A surface that mixes exposed hydrophobic side chains with acidic and basic ones poses a double problem: a binder must cover the nonpolar groups without leaving nearby charges stripped of water and unpartnered. Here that surface spans helices and loops of a VapC family toxin from a bacterial type II toxin-antitoxin system, and the binder is an 88-residue helical miniprotein. All structures, and all judgments of whether an edit helps, harms or preserves binding, are computed rather than measured.

Target sequence: MKRCTLDTNIISAFLKKDLRVVRRVSDCLEYFDRLTINIISYYEILRGLKELGNEEKLRKFEEFVQENELVSIRKETVVKAAEIYAYLKKQGNLIEDADILMASIAIVEDLVLITNNIKHFERIEGLATENWLED

Starting binder: QQQTEEEEELERELERLERKKKLILYILDFLQDIIKYFEKGGPDPDDPEAKKELKEYKKLLKSLEALLKRVEKLEEELREELERQQQQ

This is the structural model for those sequences.
């Protein structure tokens, strides 16, 4: 089984106890000691929780993140993101910077990107994706 | 100072297992809460999909409890090995 990183929607589904995601996370723990959380998804969840103002949910989320691997952006990630941006813009298929950066992290760190929006990422060469919100 | 390299490796593995235990416990807490919700009549108790989901949550709970026991056993073994290393 290859290491994976969860996009923002999948992490949100996990925090809401979606059975499909909880099952897949549990299966991963048979092979890995922790999940891999990318810094972009961390930021997007964190900003939403800070806007909500629910300190208990924020504390629980931070505990979850602290027990897992957090993967950030390094120079190689930025270079990859710029390459993806240029390619997608030239093809008329530009997506948001957050998604480009998330894909770049997955590629550079050799992770499968878990997302419920496969079509969003399908044109990015070298990116492996899976959808955990399927039956 | 030099023989502490083996002790440091064992300590790093114990820290890794402690984090894994905390993550397993985090998920077990999720499952226990939602199982209680279902058993107290949360969704329609006569809904076939709700009954199917409850069964799957209980199956996951048992699987993670078994994993937790395996992790705890490995942790105990590593602590005993660390103690032996510290005695020479």
């Amino acid at each position: 089984m290859k290491r994976c990183t969860l996009d923002t929607n999948i992490i949100s589904a996990f925090l809401k106890k979606d059975l499909r995601v909880v099952r897949r996370v549990s299966d991963c723990l048979e092979y890995f000691d922790r999940l891999t959380i990318n810094i972009i998804s961390y930021y997007e969840i964190l900003r939403g929780l800070k806007e909500l103002g629910n300190e208990e949910k924020l504390r629980k989320f931070e505990e979850f993140v602290q027990e897992n691997e957090l993967v950030s952006i390094r120079k190689e990630t930025v270079v990859k993101a710029a390459e993806i941006y240029a390619y997608l813009k030239k093809q008329g298929n530009l997506i948001e910077d957050a998604d480009i950066l998330m894909a770049s992290i997955a590629i550079v760190e050799d992770l499968v990107l878990i997302t419920n929006n496969i079509k969003h990422f399908e044109r990015i060469e070298g990116l492996a994706t899976e959808n955990w919100l399927e039956d | 100072q030099q023989q502490t390299e083996e002790e440091e490796e064992l300590e790093r593995e114990l820290e890794r297992l402690e984090r894994k235990k905390k993550l397993i416990l985090y998920i077990l807490d999720f499952l226990q809460d939602i199982i209680k919700y279902f058993e107290k009549g949360g969704p329609d108790p006569d809904d076939p999909e709700a009954k199917k989901e409850l069964k799957e949550y209980k199956k996951l709970l048992k699987s993670l409890e078994a994993l937790l026991k395996r992790v705890e056993k490995l942790e105990e073994e590593l602590r005993e090995e660390l103690e032996r290393q510290q005695q020479q």

Edits always refer to the binder, and each design is built on, and compared with, the running best, initially the starting binder.

The first design combines R19→K in helix 1 with L67→F in helix 2 and is predicted to bind more weakly. Lysine keeps a positive charge beside target R34, now packing against it, while phenylalanine extends the leucine's contact with target L29 to E30. The added packing brings no net benefit, perhaps because it crowds charged groups.

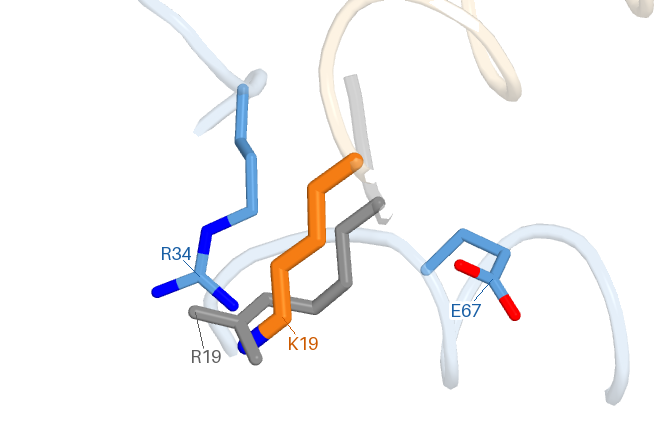
R19→K near target R34 and E67, with the old side chain in gray, the new one in orange and target residues in blue. In every panel, a dashed line is a polar contact in that particular model; the text follows the consensus of the predictions, so the two can differ.

R16→K and F30→Y in helix 1, with R70→K in helix 2, are expected to reduce affinity. Binder K16 settles against target D33, but the tyrosine loses phenylalanine's contact with target F14, and K70 fails to keep arginine's salt bridge to target E30. Other salt bridges rearrange too. Conserving charge or aromaticity does not guarantee conserving contacts.

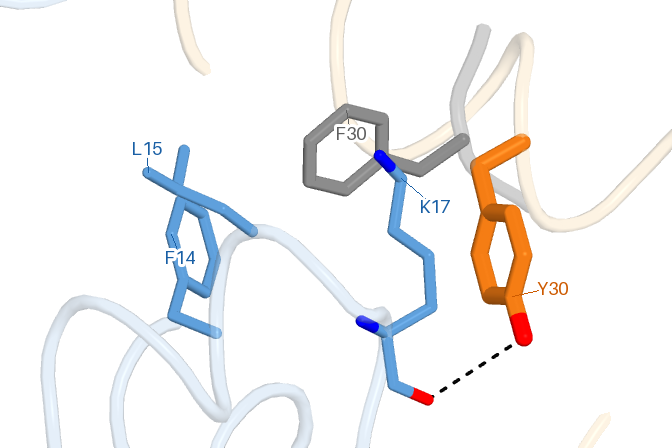
F30→Y with target F14, L15 and K17.

A design with K20→T in helix 1 and E53→L and Y57→F in helix 2 is strongly disfavored by the calculation. No reliable binding mode emerges. Binder K20 had hydrogen-bonded to the backbone of target L29 and paired with target D33, while the other two residues covered target L19. Threonine may be too short to replace the lysine, though its effect is not isolated.

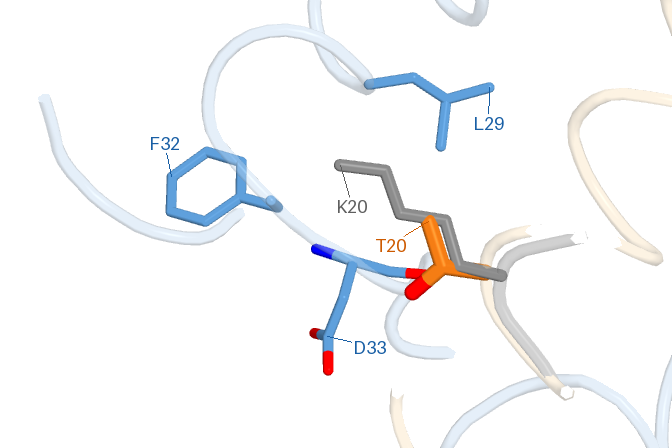
K20→T with target L29, F32 and D33.

I24→V in helix 1, joined by Y57→F and L60→H in helix 2, underperforms in silico. Position 24 remains peripheral. Phenylalanine still covers target L19 but lacks the hydroxyl that bonded to the backbone of target K17. Histidine gains a hydrogen bond to target S26 while giving up leucine's contact with target V22, possibly a poor trade.

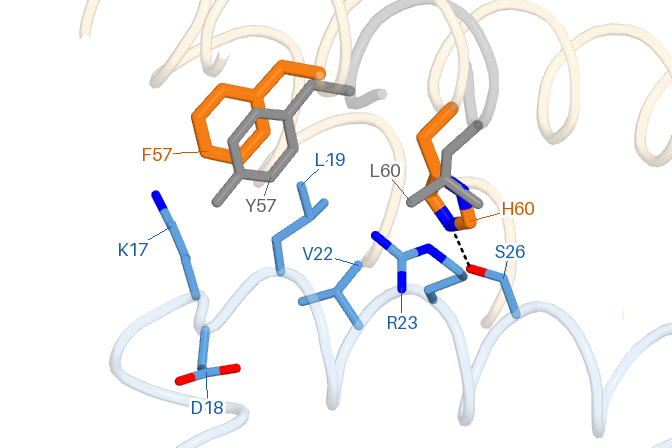
L60→H and Y57→F with target K17, L19, V22, R23 and S26.

Together, Y26→W, F30→Y and L67→V are predicted to destabilize the complex greatly. Tryptophan keeps target F14 and F64 and adds K60. Binder Y30 bonds to the backbone of target K17 and reaches V22 but again leaves F14, and the shorter valine only grazes target L29. Lost hydrophobic cover may outweigh the additions.

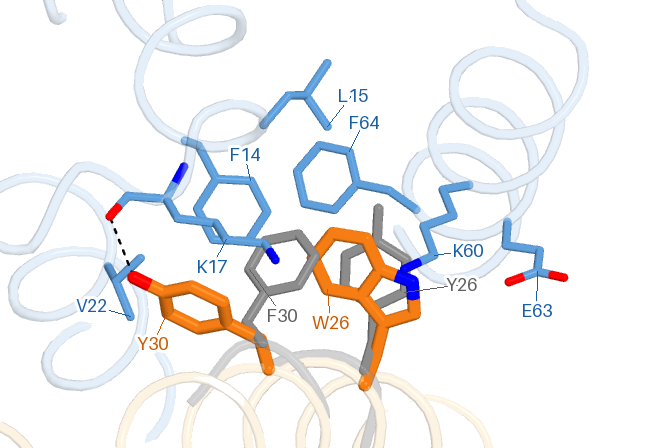
Y26→W and F30→Y with target F14, K17, V22, K60 and F64.

I34→A and Y37→E, both in helix 1, are favored by the calculation and carried forward as the running best. Alanine largely withdraws from target K17, and neither residue at position 37 holds a steady contact. Binder L67 gains target E30, while binder D33 loses its salt bridge to target K17. These contacts do not explain the gain.

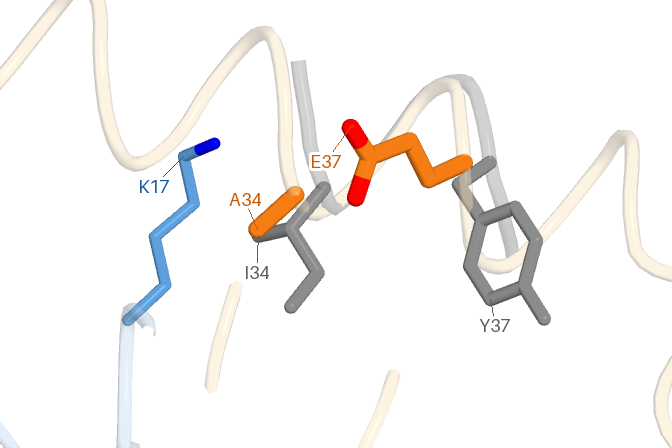
I34→A and Y37→E with target K17.

The next design, K22→N, Y26→S, I27→T and E53→A, is predicted to bind far more weakly. The model cannot place it with confidence. Binder Y26 and I27 had both packed against target F14, the tyrosine also reaching F64, and binder K22 had lain against target E67. Small polar replacements would probably leave the aromatic patch uncovered.

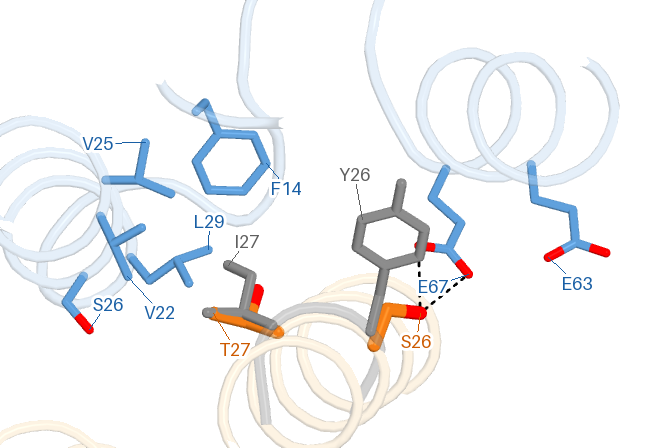
Y26→S and I27→T with target F14, V25, S26, L29 and E63.

With K20→R, F30→I and R79→K, affinity is expected to fall. Arginine keeps the bond to the backbone of target L29 but not the salt bridge to target D33. Isoleucine retains target F14 and K17 while releasing L15, and position 79 in helix 2 stays off the interface. No single edit can be blamed.

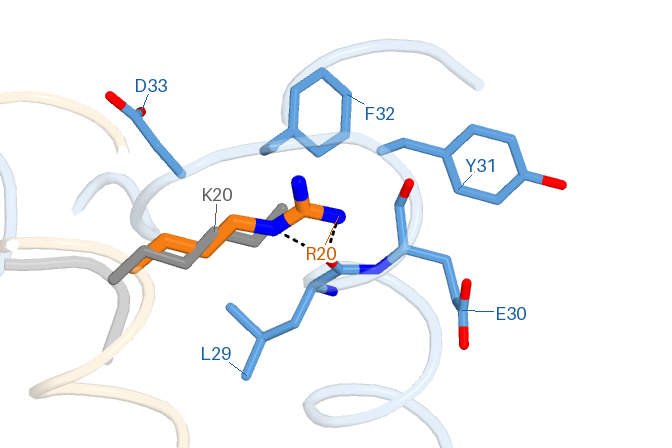
K20→R with target L29, E30 and D33.

K22→Q, L23→R, E37→D and R70→F underperform badly in silico. No dependable complex is obtained. Binder L23 had nestled among target L29, F64 and N68, a largely nonpolar setting where a charge is likely to be costly. Phenylalanine at position 70 also cannot form a salt bridge with target E30.

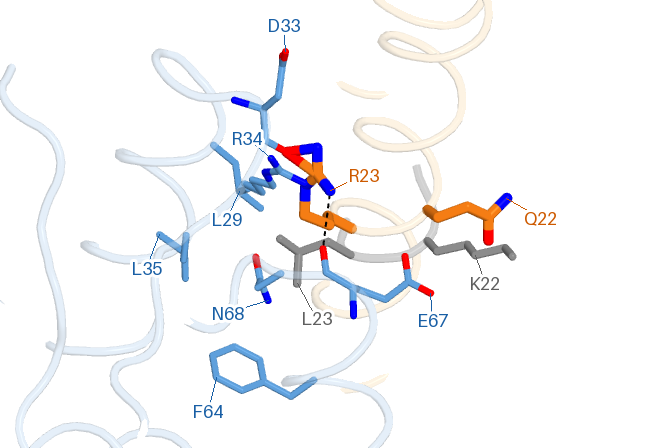
L23→R and K22→Q with target L29, F64, E67 and N68.

The calculation strongly disfavors R19→Q, L23→H and R70→N. Glutamine removes a like charge beside target R34, but histidine, although touching target L29 and L35, loses F64 and N68. Asparagine lets go of target E30. As in the preceding design, a polar residue at 23 coincides with loss of arginine at 70, so their costs cannot be separated.

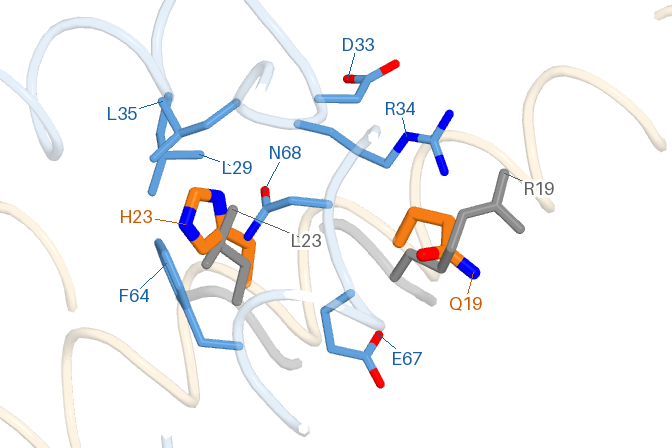
L23→H and R19→Q with target L29, R34, L35, F64 and N68.

K20→D with F30→E is expected to reduce affinity sharply. The binding geometry becomes uncertain. Aspartate would put a negative charge where lysine paired with target D33, and glutamate would put another where phenylalanine covered target F14 and L15. Repulsion and charge burial are both plausible causes.

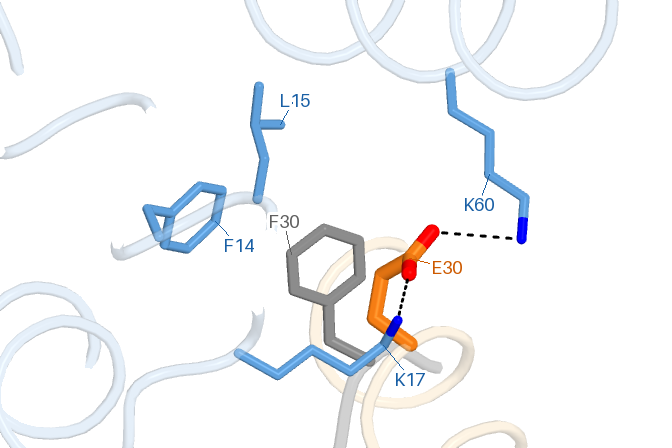
F30→E with target F14, L15, K17 and K60.

K20→R, Y26→F and Y57→F leave predicted affinity about unchanged, and the running best stands. Arginine bonds to the backbone of target L29 and E30. The phenylalanines lose the tyrosines' backbone hydrogen bonds to target K60 and K17; binder F26 leaves target F14 but keeps F64, and binder F57 keeps target L19. Neither hydroxyl appears essential.

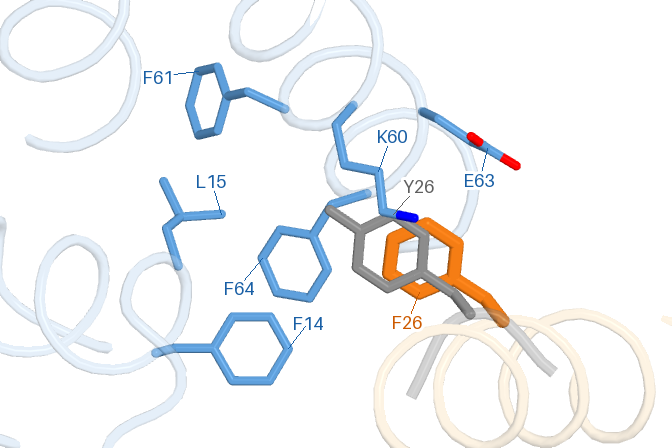
Y26→F with target F14, K60, E63 and F64.

K20→Y, Y26→F and F30→I are predicted to stabilize the complex, and this design becomes the running best. Tyrosine preserves the bond to the backbone of target L29 and packs against target D33 without a salt bridge. Binder F26 covers target F14, L15 and F64, while binder I30 holds F14 and K17. Both latter edits appeared in designs that brought no gain, so the benefit may lie in Y20 or in the combination.

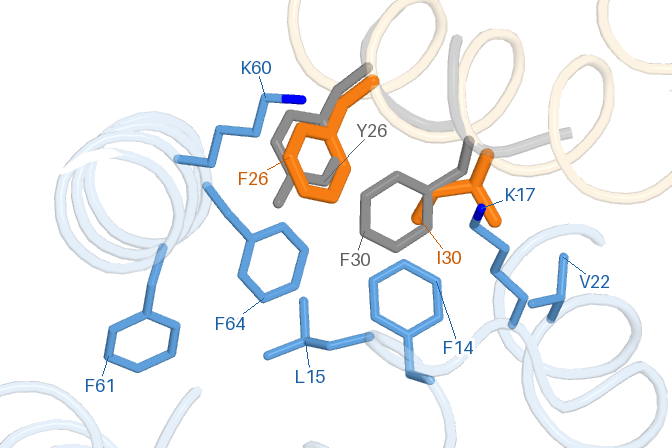
Y26→F and F30→I with target F14, L15, K17 and F64.

The calculation is indifferent to R19→N with A34→I, and the pair is not kept. Asparagine removes the like charge near target R34 and still contacts target E67, while isoleucine reaches target L19. Binder L23 trades target F64 for F14 and L35, and other contacts slip, so gains and losses may cancel.

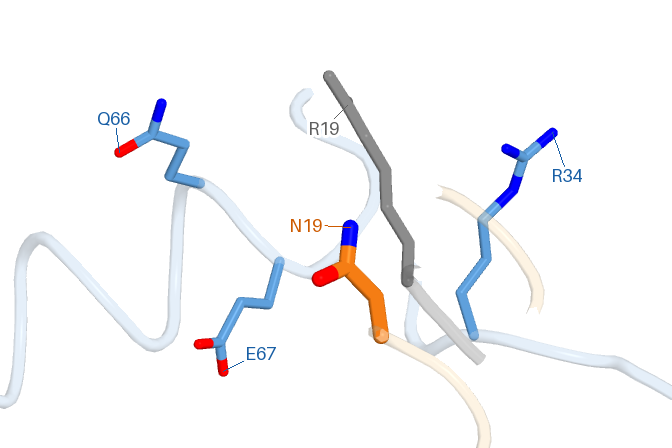
R19→N with target R34, Q66 and E67.

A design carrying R19→N, L23→M, Y57→F and E72→K outperforms the running best in silico and replaces it. Methionine keeps leucine's partners, target L29, F64 and N68, and adds F14 and L35. Binder N19 stays on target E67, F57 stays on target L19, and position 72 in helix 2 makes no lasting contact. The long, flexible methionine plausibly fills the hydrophobic pocket better, although it is never tested alone.

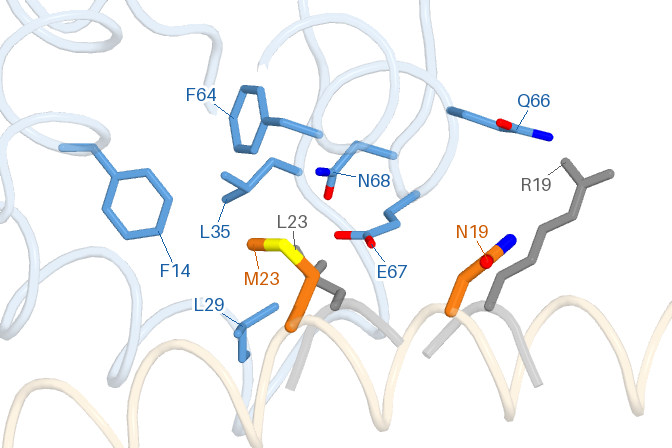
L23→M and R19→N with target F14, L29, L35, F64, E67 and N68.

S63→Y and L67→Q, both in helix 2, are predicted to weaken binding greatly. Tyrosine keeps serine's hydrogen bond to target E30 and packs against it, but glutamine loses leucine's contact there. The binder shifts: its Y20 releases the backbone of target L29, and its N19 moves from target E67 to D33 and R34. Extra bulk or lost nonpolar contact could be responsible.

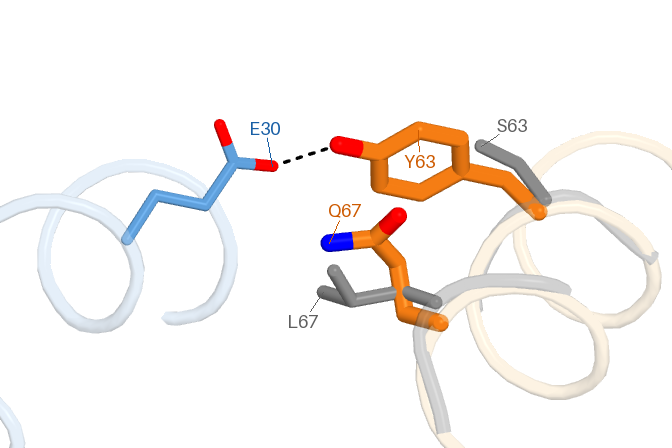
S63→Y and L67→Q with target E30, the old binder laid onto the new pose.

R16→K, L64→Y and L67→A are heavily disfavored by the calculation. The binder finds no convincing position. Its R16 had formed a salt bridge with target D33, and the leucines had rested on target S26 and E30. Enlarging one leucine while truncating the other may spoil the fit of helix 2.

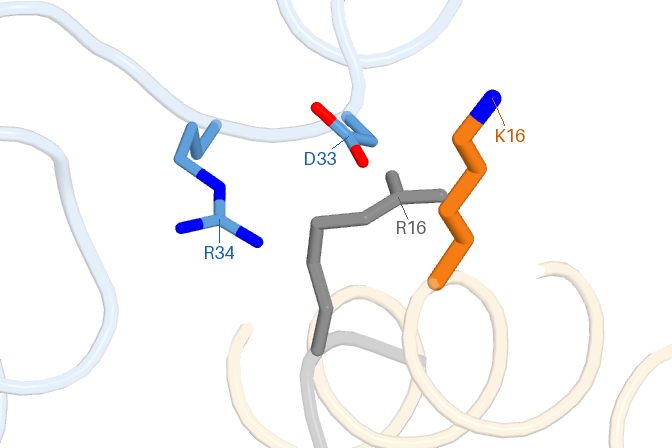
R16→K with target D33 and R34.

R16→E with V71→T is expected to reduce affinity. The charge reversal gains a salt bridge to target R34 but replaces attraction to target D33 with repulsion. Position 71 in helix 2 remains out of contact, yet binder R70 loses target E30 and binder M23 loses target N68. The new ion pair apparently does not repay these losses.

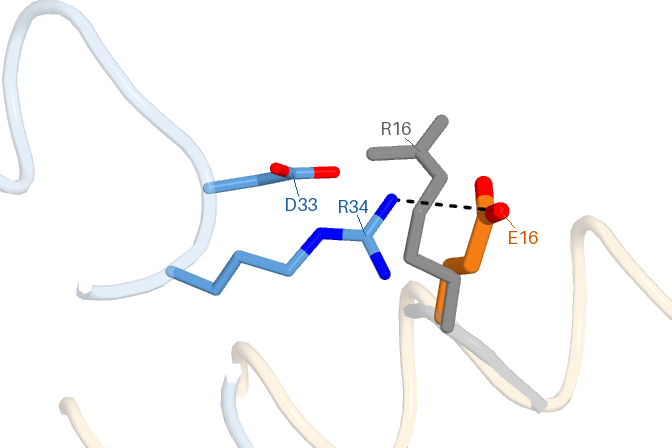
R16→E with target D33 and R34.

The best design overall carries R19→N, K20→Y, L23→M, Y26→F, F30→I, I34→A, Y37→E, Y57→F and E72→K. It has a confidently modelled interface and is predicted to bind far more tightly than the start.

Final binder: QQQTEEEEELERELERLENYKKMILFILDILQDAIKEFEKGGPDPDDPEAKKELKEFKKLLKSLEALLKRVKKLEEELREELERQQQQ

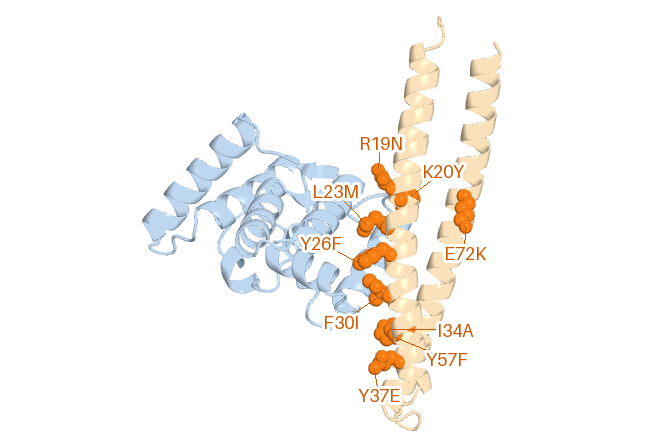
The final complex, with the target in pale blue, the binder in pale orange and side chains that differ from the start as orange spheres.

Although these edits come in groups, the predictions favor a hydrophobic face on helix 1: methionine at 23 among target F14, L29, L35 and F64, phenylalanine at 26 and isoleucine at 27 against target F14, and isoleucine at 30 beside target K17 and V22. Position 20 suits a long side chain, such as tyrosine, that can hydrogen-bond to the backbone of target L29. On helix 2 they favor an aromatic ring at 57 over target L19, leucines at 60, 64 and 67, and serine at 63 beside target E30. At the edges, they favor keeping arginines at 16 and 70, paired with target D33 and E30.

The predictions disfavor designs with charged or strongly polar residues at 23, 26, 27 or 30, short side chains at 20, or replacements for the leucines of helix 2, even when those designs add a hydrogen bond or extra packing.